Side-chain requirements of a minibinder against a GCN5-related N-acetyltransferase

The target is a GCN5-related N-acetyltransferase from Actinomycetes.

Target sequence: MSQVIREAEESDLPGIVGFEIDIARISFGDEAITDPAVHEKRVRSSLGKAGEITLVAGQPGTEPLGWAWLSRRTNSLTGARYGNFRSLAVAEHPERAETGERLLDEVIARCRADGIDELVGKVHADNLAMRALYRKFDFEAVHLTMRKRLAP

Starting minibinder sequence: SERIARIHRALAIMVLEMELPASDILEYFQKNGVTDEELIRVEREVDITDPEVLKTLEEIVAAIQ

In silico complex, binder last:
């Protein structure tokens, strides 16, 4: 079934909040901020705002199958316009690869139309599906955060 | 203390990763049983080096005094 990429709306917030919590848990484990009200307020403040791209995959009135959030920014030192890719998440379903690709296609198209020179974002090392998707779209790693745990 | 360190780590996540404003962070801490004194202790006891985290905590502490 073809997936619609559309503007996120208030009715999408429960699904979007679920995605944001999932991303937080991947990134921070037990230290993640998981209060749904915190995530809802954070996302709601960006819906429909100039400078924000907030997209969902899925038919209107249905639970979203994917979520993409990008903030348009200007580098204060260089003046370069860039997109800060805040979130990219896709639900577990048979078409998840296609859904992720369609979300990225739309985000990139909107950024190009707005004259943005590059997209930057972070993806957790263990998020293999999203890393593969970023590689398919020619994202490159420019910095690596490395951790050495020193027991106990 | 270990609790003060945990509060600091939560603060850092909310500032740096989630980009929450000081008022939302304060609301979260109050909702989750972090006292005004504990927030003041984070500012006093933790050597906070990240300028955005420090600035945000200073705004929070100013708001509770």
């Amino acid at each position: 079934m073809s997936q619609v990429i559309r503007e996120a709306e208030e009715s999408d917030l429960p699904g979007i909040v679920g995605f944001e919590i999932d991303i937080a848990r991947i990134s921070f484990g037990d230290e993640a901020i998981t209060d749904p009200a915190v995530h809802e307020k954070r996302v709601r403040s960006s819906l429909g705002k100039a400078g924000e791209i907030t997209l969902v995959a899925g038919q209107p009135g249905t639970e979203p199958l994917g979520w993409a959030w990008l903030s348009r920014r200007t580098n204060s030192l260089t003046g370069a316009r860039y997109g800060n890719f805040r979130s990219l998440a896709v639900a577990e379903h048979p078409e998840r690869a296609e859904t992720g690709e369609r979300l990225l296609d739309e985000v990139i198209a909107r950024c190009r139309a707005d004259g943005i020179d590059e997209l930057v974002g972070k993806v957790h090392a263990d998020n293999l599906a999203m890393r593969a998707l970023y590689r398919k779209f020619d994202f490159e790693a420019v910095h690596l955060t490395m951790r050495k745990r020193l027991a106990p | 203390s270990e609790r003060i360190a945990r509060i600091h780590r939560a603060l850092a996540i909310m500032v740096l990763e989630m980009e929450l404003p000081a008022s939302d962070i304060l609301e979260y801490f109050q909702k989750n049983g972090v006292t005004d004194e504990e927030l003041i202790r984070v500012e006093r006891e933790v050597d906070i080096t990240d300028p955005e985290v420090l600035k945000t905590l200073e705004e929070i502490v100013a708001a509770i005094q």

All structures and outcomes described here are a computational model's assessment of the interface, and none is an experimental measurement.

The first candidate carries L20F, and predicted affinity falls sharply. In the parent sequence, L20 lies in the loop between the binder's first two helices and rests against target R42. With phenylalanine, the binder can no longer be placed reliably, perhaps because the rigid ring needs more room than the leucine.

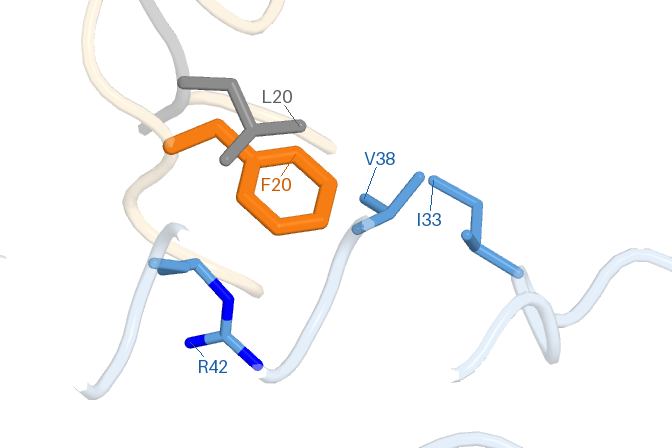
L20F near target I33, V38 and R42, with the old side chain in gray, the new in orange and target residues in blue. Only one of the repeated predictions is pictured each time, with dashes for its possible hydrogen bonds; the description keeps to bonds found in a majority of the models.

With D47P, predicted affinity rises. Neither residue at this loop position makes lasting contact with the target, although binder E19 gains a salt bridge to target R86. Proline restricts the backbone and may steady the fold, but any such benefit is indirect. The mutation is carried into the parent sequence.

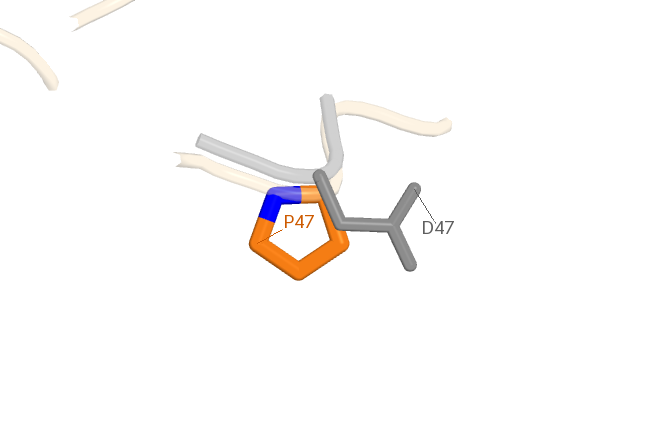
D47P, with no target residue close enough to be drawn.

E17Y, in the first helix, produces a large rise in predicted affinity. The glutamate lies against target F28 and forms a salt bridge with target K122. Tyrosine keeps the F28 contact but gives up the bridge, and binder E19 loses its link to target R86. An aromatic neighbor for F28 appears to be worth more than these charge pairs. The parent sequence now carries D47P + E17Y.

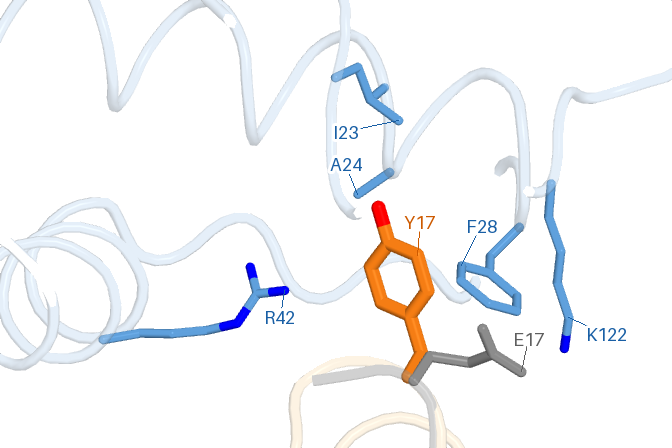
E17Y with target I23, A24, F28, R42 and K122.

Predicted affinity falls steeply with M18Y. The parent's M18, in the first helix, nestles against target I33, H39 and R42 and makes a backbone hydrogen bond with R42. Tyrosine leaves the binding arrangement uncertain, suggesting that a site suited to a flexible nonpolar chain cannot readily take a broad ring.

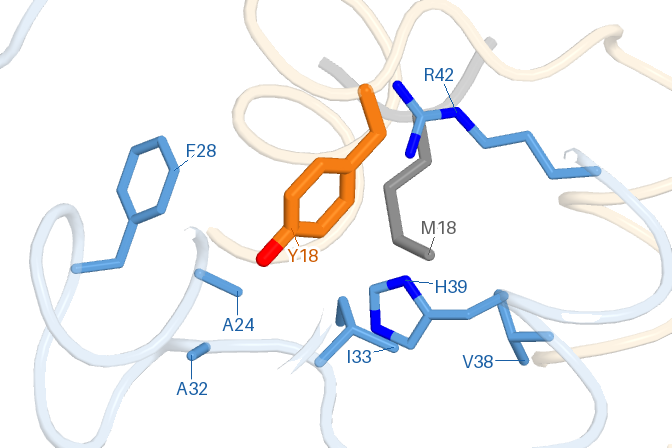
M18Y with target A24, F28, A32, I33, V38, H39 and R42.

The next candidate, M14F, also shows a large fall in predicted affinity. Both side chains reach from the first helix to target I33, and binder Y17 even gains a backbone hydrogen bond with target R42. These contacts do not explain the loss.

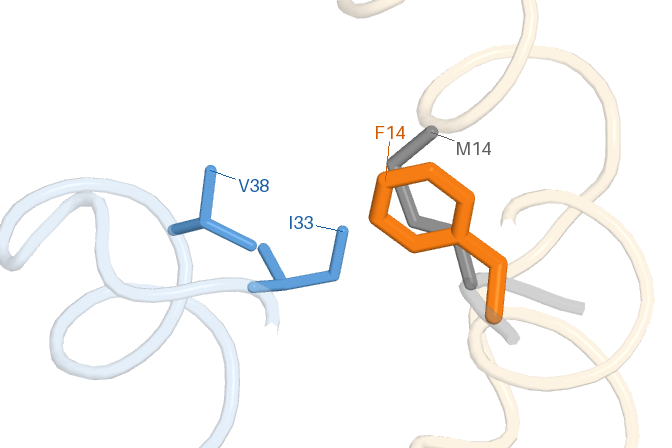
M14F with target I33 and V38.

Under R9Y, predicted affinity drops far below that of the parent sequence. Binder R9, in the first helix, both lies against target E31 and forms a salt bridge with it. Tyrosine still touches the glutamate but offers no positive charge, the likely source of the penalty.

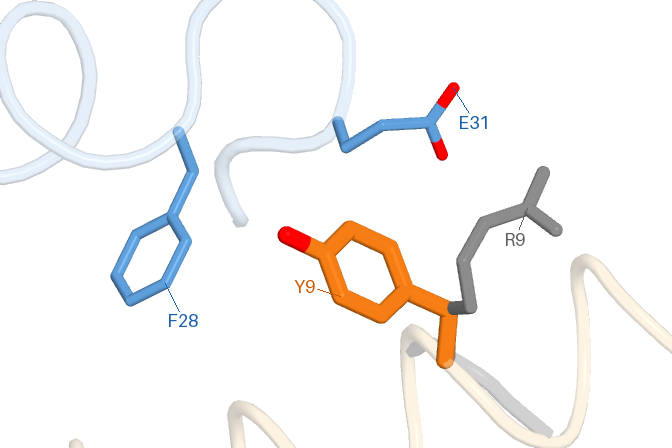
R9Y with target F28 and E31.

Y17M brings a steep fall in predicted affinity. Methionine still meets target F28, but binder M18 loses contact with target H39. A flexible chain may cover F28 less well than the flat tyrosine ring and give less support to the neighboring residue.

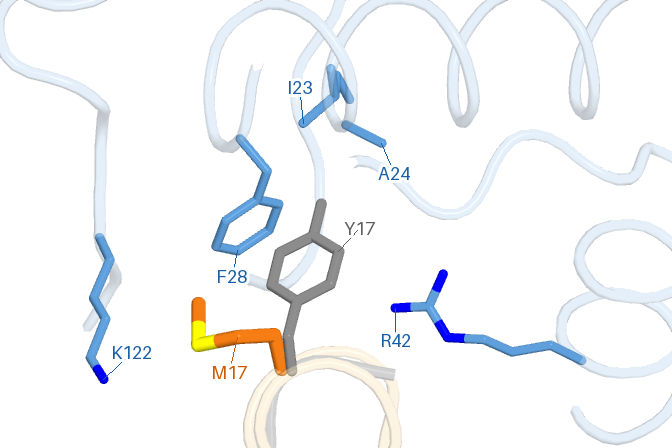
Y17M with target I23, A24, F28, R42 and K122.

For R9L, predicted affinity falls heavily. Like tyrosine, leucine stays in contact with target E31 while forfeiting the arginine's salt bridge. Two differently shaped, uncharged replacements thus point to the same inference: touching this carboxylate is a poor substitute for pairing with its charge.

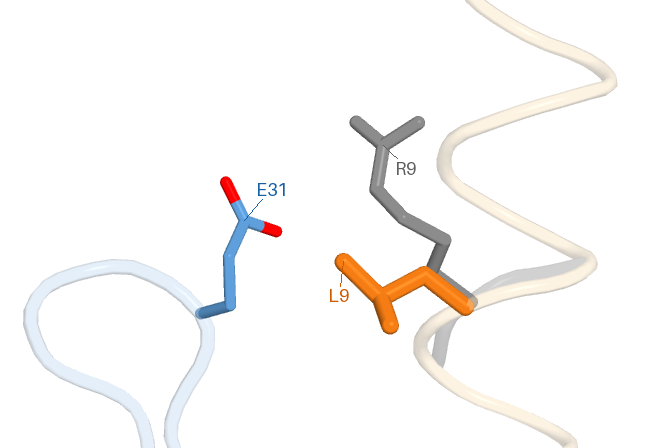
R9L beside target E31.

The conservative mutation D24E lowers predicted affinity. From the binder's second helix, aspartate and glutamate alike touch target K41 and form a salt bridge with it. The contacts offer no explanation, though the longer chain may pay more in lost flexibility for the same pairing.

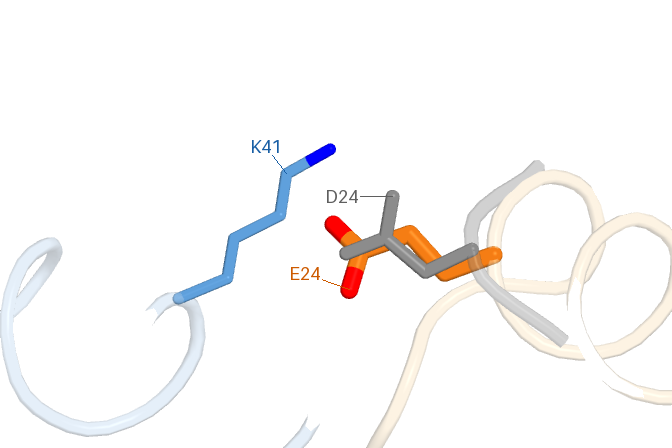
D24E beside target K41.

Predicted affinity falls markedly with Y17I. Isoleucine preserves the contact with target F28, yet binder I13 parts from target E31 and binder M18 from target H39. Together with the methionine result, this suggests that hydrophobicity alone is insufficient at position 17 and that the tyrosine's shape helps seat the helix.

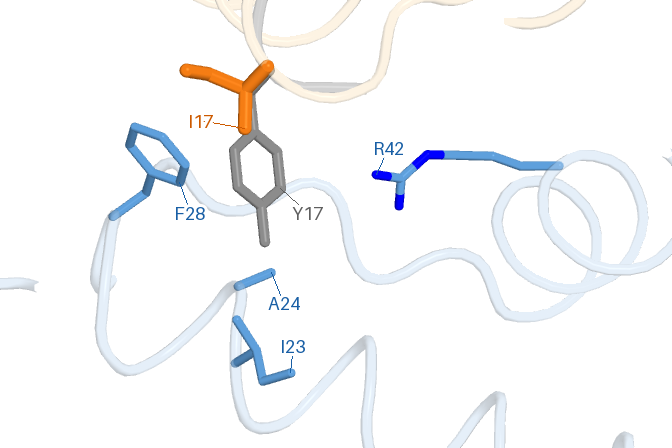
Y17I with target I23, A24, F28 and R42.

I13M causes a large fall in predicted affinity. In the parent sequence, I13 projects from the first helix onto target F28 and E31. Methionine keeps these partners and extends to target A32 and I33, but binder R9, M14 and M18 lose their close packing against target E31, I33 and H39, respectively. The longer chain seems to gain its reach at its neighbors' expense.

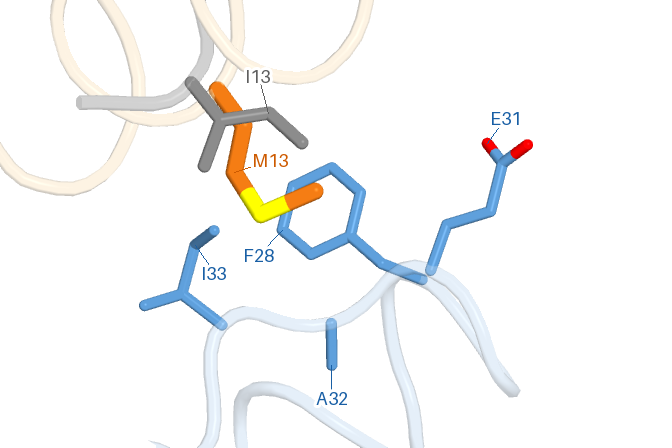
I13M with target F28, E31, A32 and I33.

With M18D, predicted affinity plunges. The methionine's contacts with target I33, H39 and R42 give way to a complex that cannot be modelled with confidence. Although aspartate might seem a natural partner for R42, it is short and charged, and probably cannot fill this partly nonpolar site. Since tyrosine also fares poorly, both shape and chemistry appear to matter.

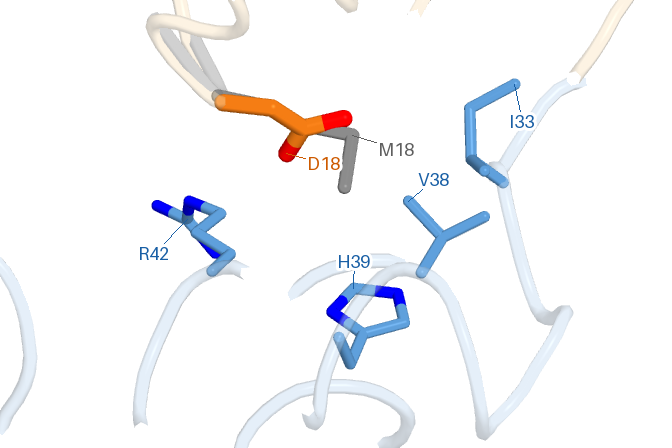
M18D laid onto the earlier design's pose, with target I33, V38, H39 and R42.

Y28H likewise sends predicted affinity sharply down. Binder Y28, in the second helix, covers target I33 and V38, whereas the histidine candidate has no dependable binding position. A smaller, more polar ring is plausibly a poor cover for these aliphatic side chains.

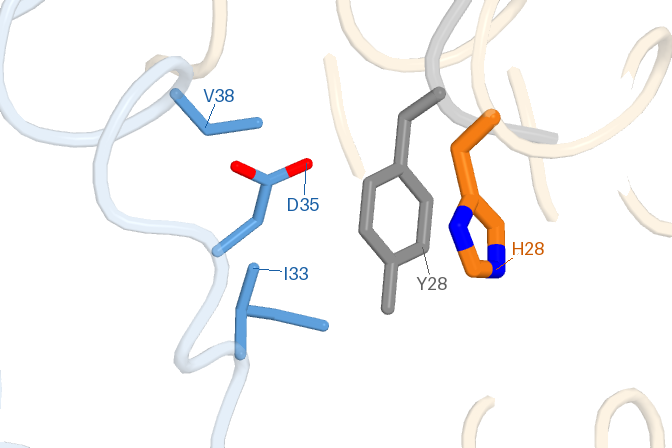
Y28H laid onto the earlier design's pose, with target I33, D35 and V38.

The loop mutation E19M results in a large fall in predicted affinity. The parent's glutamate forms a salt bridge with target R73, while methionine only grazes target R73, N84 and R86. This polar, positively charged patch of the target's sheet appears to offer little to a nonpolar chain.

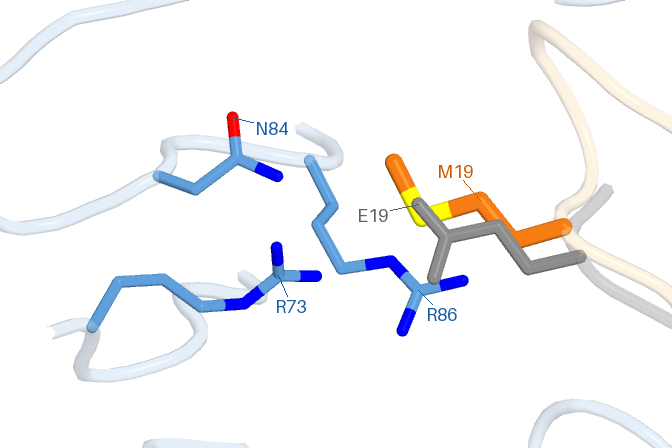
E19M with target R73, N84 and R86.

Predicted affinity falls a long way with Y28L. Leucine retains the tyrosine's contact with target V38 but not with target I33, and binder D24 no longer lies closely against target K41. Leucine is nonpolar and histidine aromatic, but both are smaller than tyrosine, so the ability to span I33 and V38 is probably important.

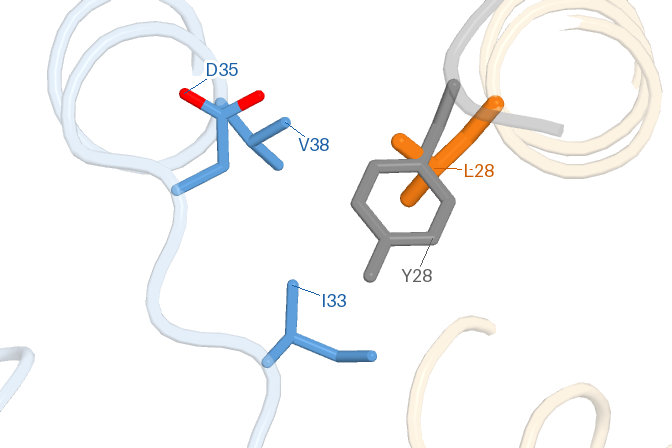
Y28L with target I33, D35 and V38.

R9H lowers predicted affinity. Histidine replaces the arginine's packing and salt bridge at target E31 with a hydrogen bond. The fall is milder than with tyrosine or leucine, consistent with a polar interaction recovering part of what a full positive charge provides.

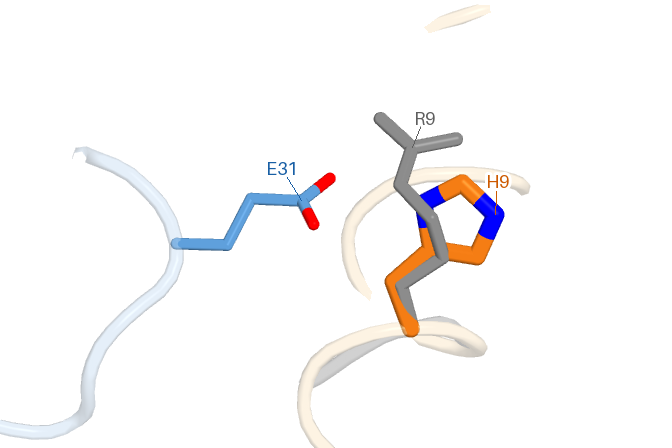
R9H beside target E31.

When I13V is introduced, predicted affinity falls. Valine, a methylene group shorter than isoleucine, still touches target F28 but no longer reaches target E31. Its similar branched shape may explain why it costs less than methionine, which disturbs neighboring contacts.

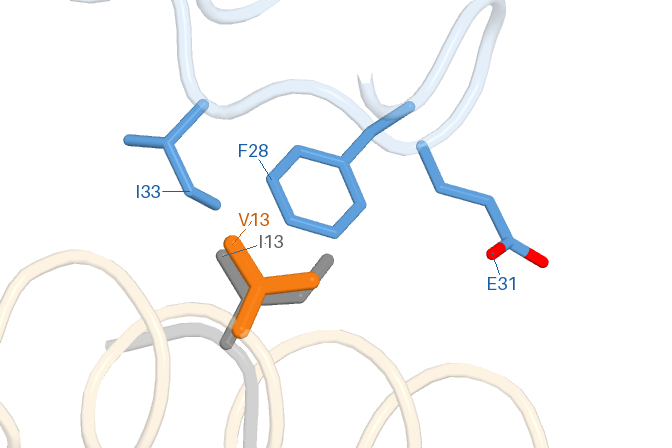
I13V with target F28, E31 and I33.

I13Y leads to a steep fall in predicted affinity. Tyrosine keeps target F28, adds contact with target A32 and I33, and hydrogen bonds to the I33 backbone. However, it loses target E31, and binder M18 separates from target H39. As with methionine, the new contacts apparently fail to compensate for a disturbed fit nearby.

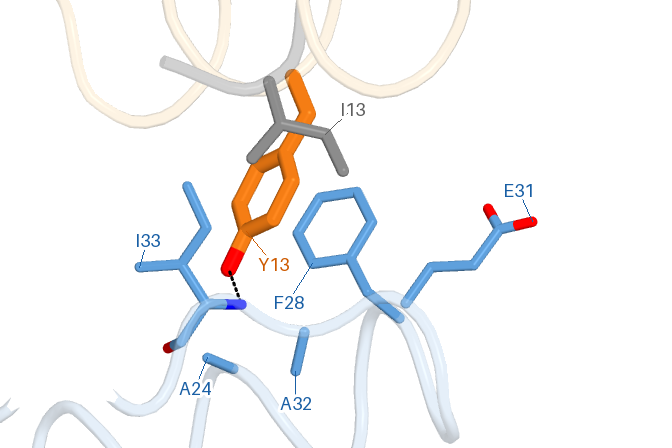
I13Y with target A24, F28, E31, A32 and I33.

The best design overall is therefore D47P + E17Y, with a confidently modelled interface and a predicted affinity far above that of the starting minibinder.

Final sequence: SERIARIHRALAIMVLYMELPASDILEYFQKNGVTDEELIRVEREVPITDPEVLKTLEEIVAAIQ

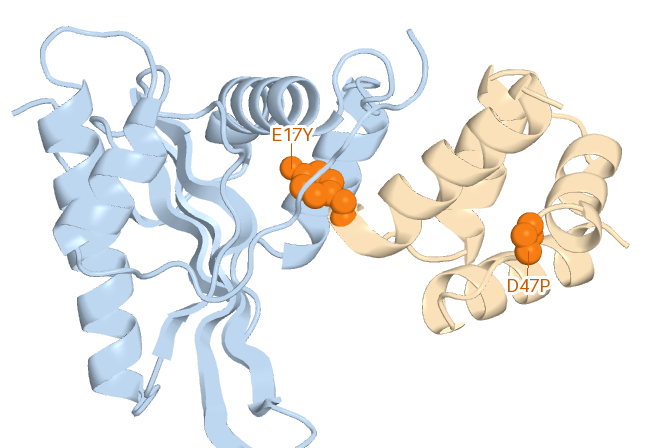
The final complex, with the target in pale blue, the binder in pale orange and the side chains that differ from the start as orange spheres.

Against this target, the predictions favor a closely fitted, largely nonpolar center. Target F28 is best served by tyrosine at binder position 17 and isoleucine at 13. Target I33 and its neighbors favor flexible methionines at 14 and 18, together with a tyrosine at 28 that also spans target V38. Leucine is preferred to phenylalanine at binder position 20, beside target R42. Away from the interface, proline is favored over aspartate at 47.

Around this center, the predictions favor complementary charges: binder R9 for target E31, binder E19 for target R73, and binder D24, in preference to glutamate, for target K41. Binder K31 also pairs with target D35, although no candidate tests its contribution. The changes to avoid are aromatic rings at binder positions 13, 14, 18 and 20, a longer or shorter chain at 13, aspartate at 18, smaller replacements for the tyrosines at 17 and 28, and loss of charge at 9 or 19. Additional contacts do not in themselves raise predicted affinity, particularly when they come at the cost of those already in place.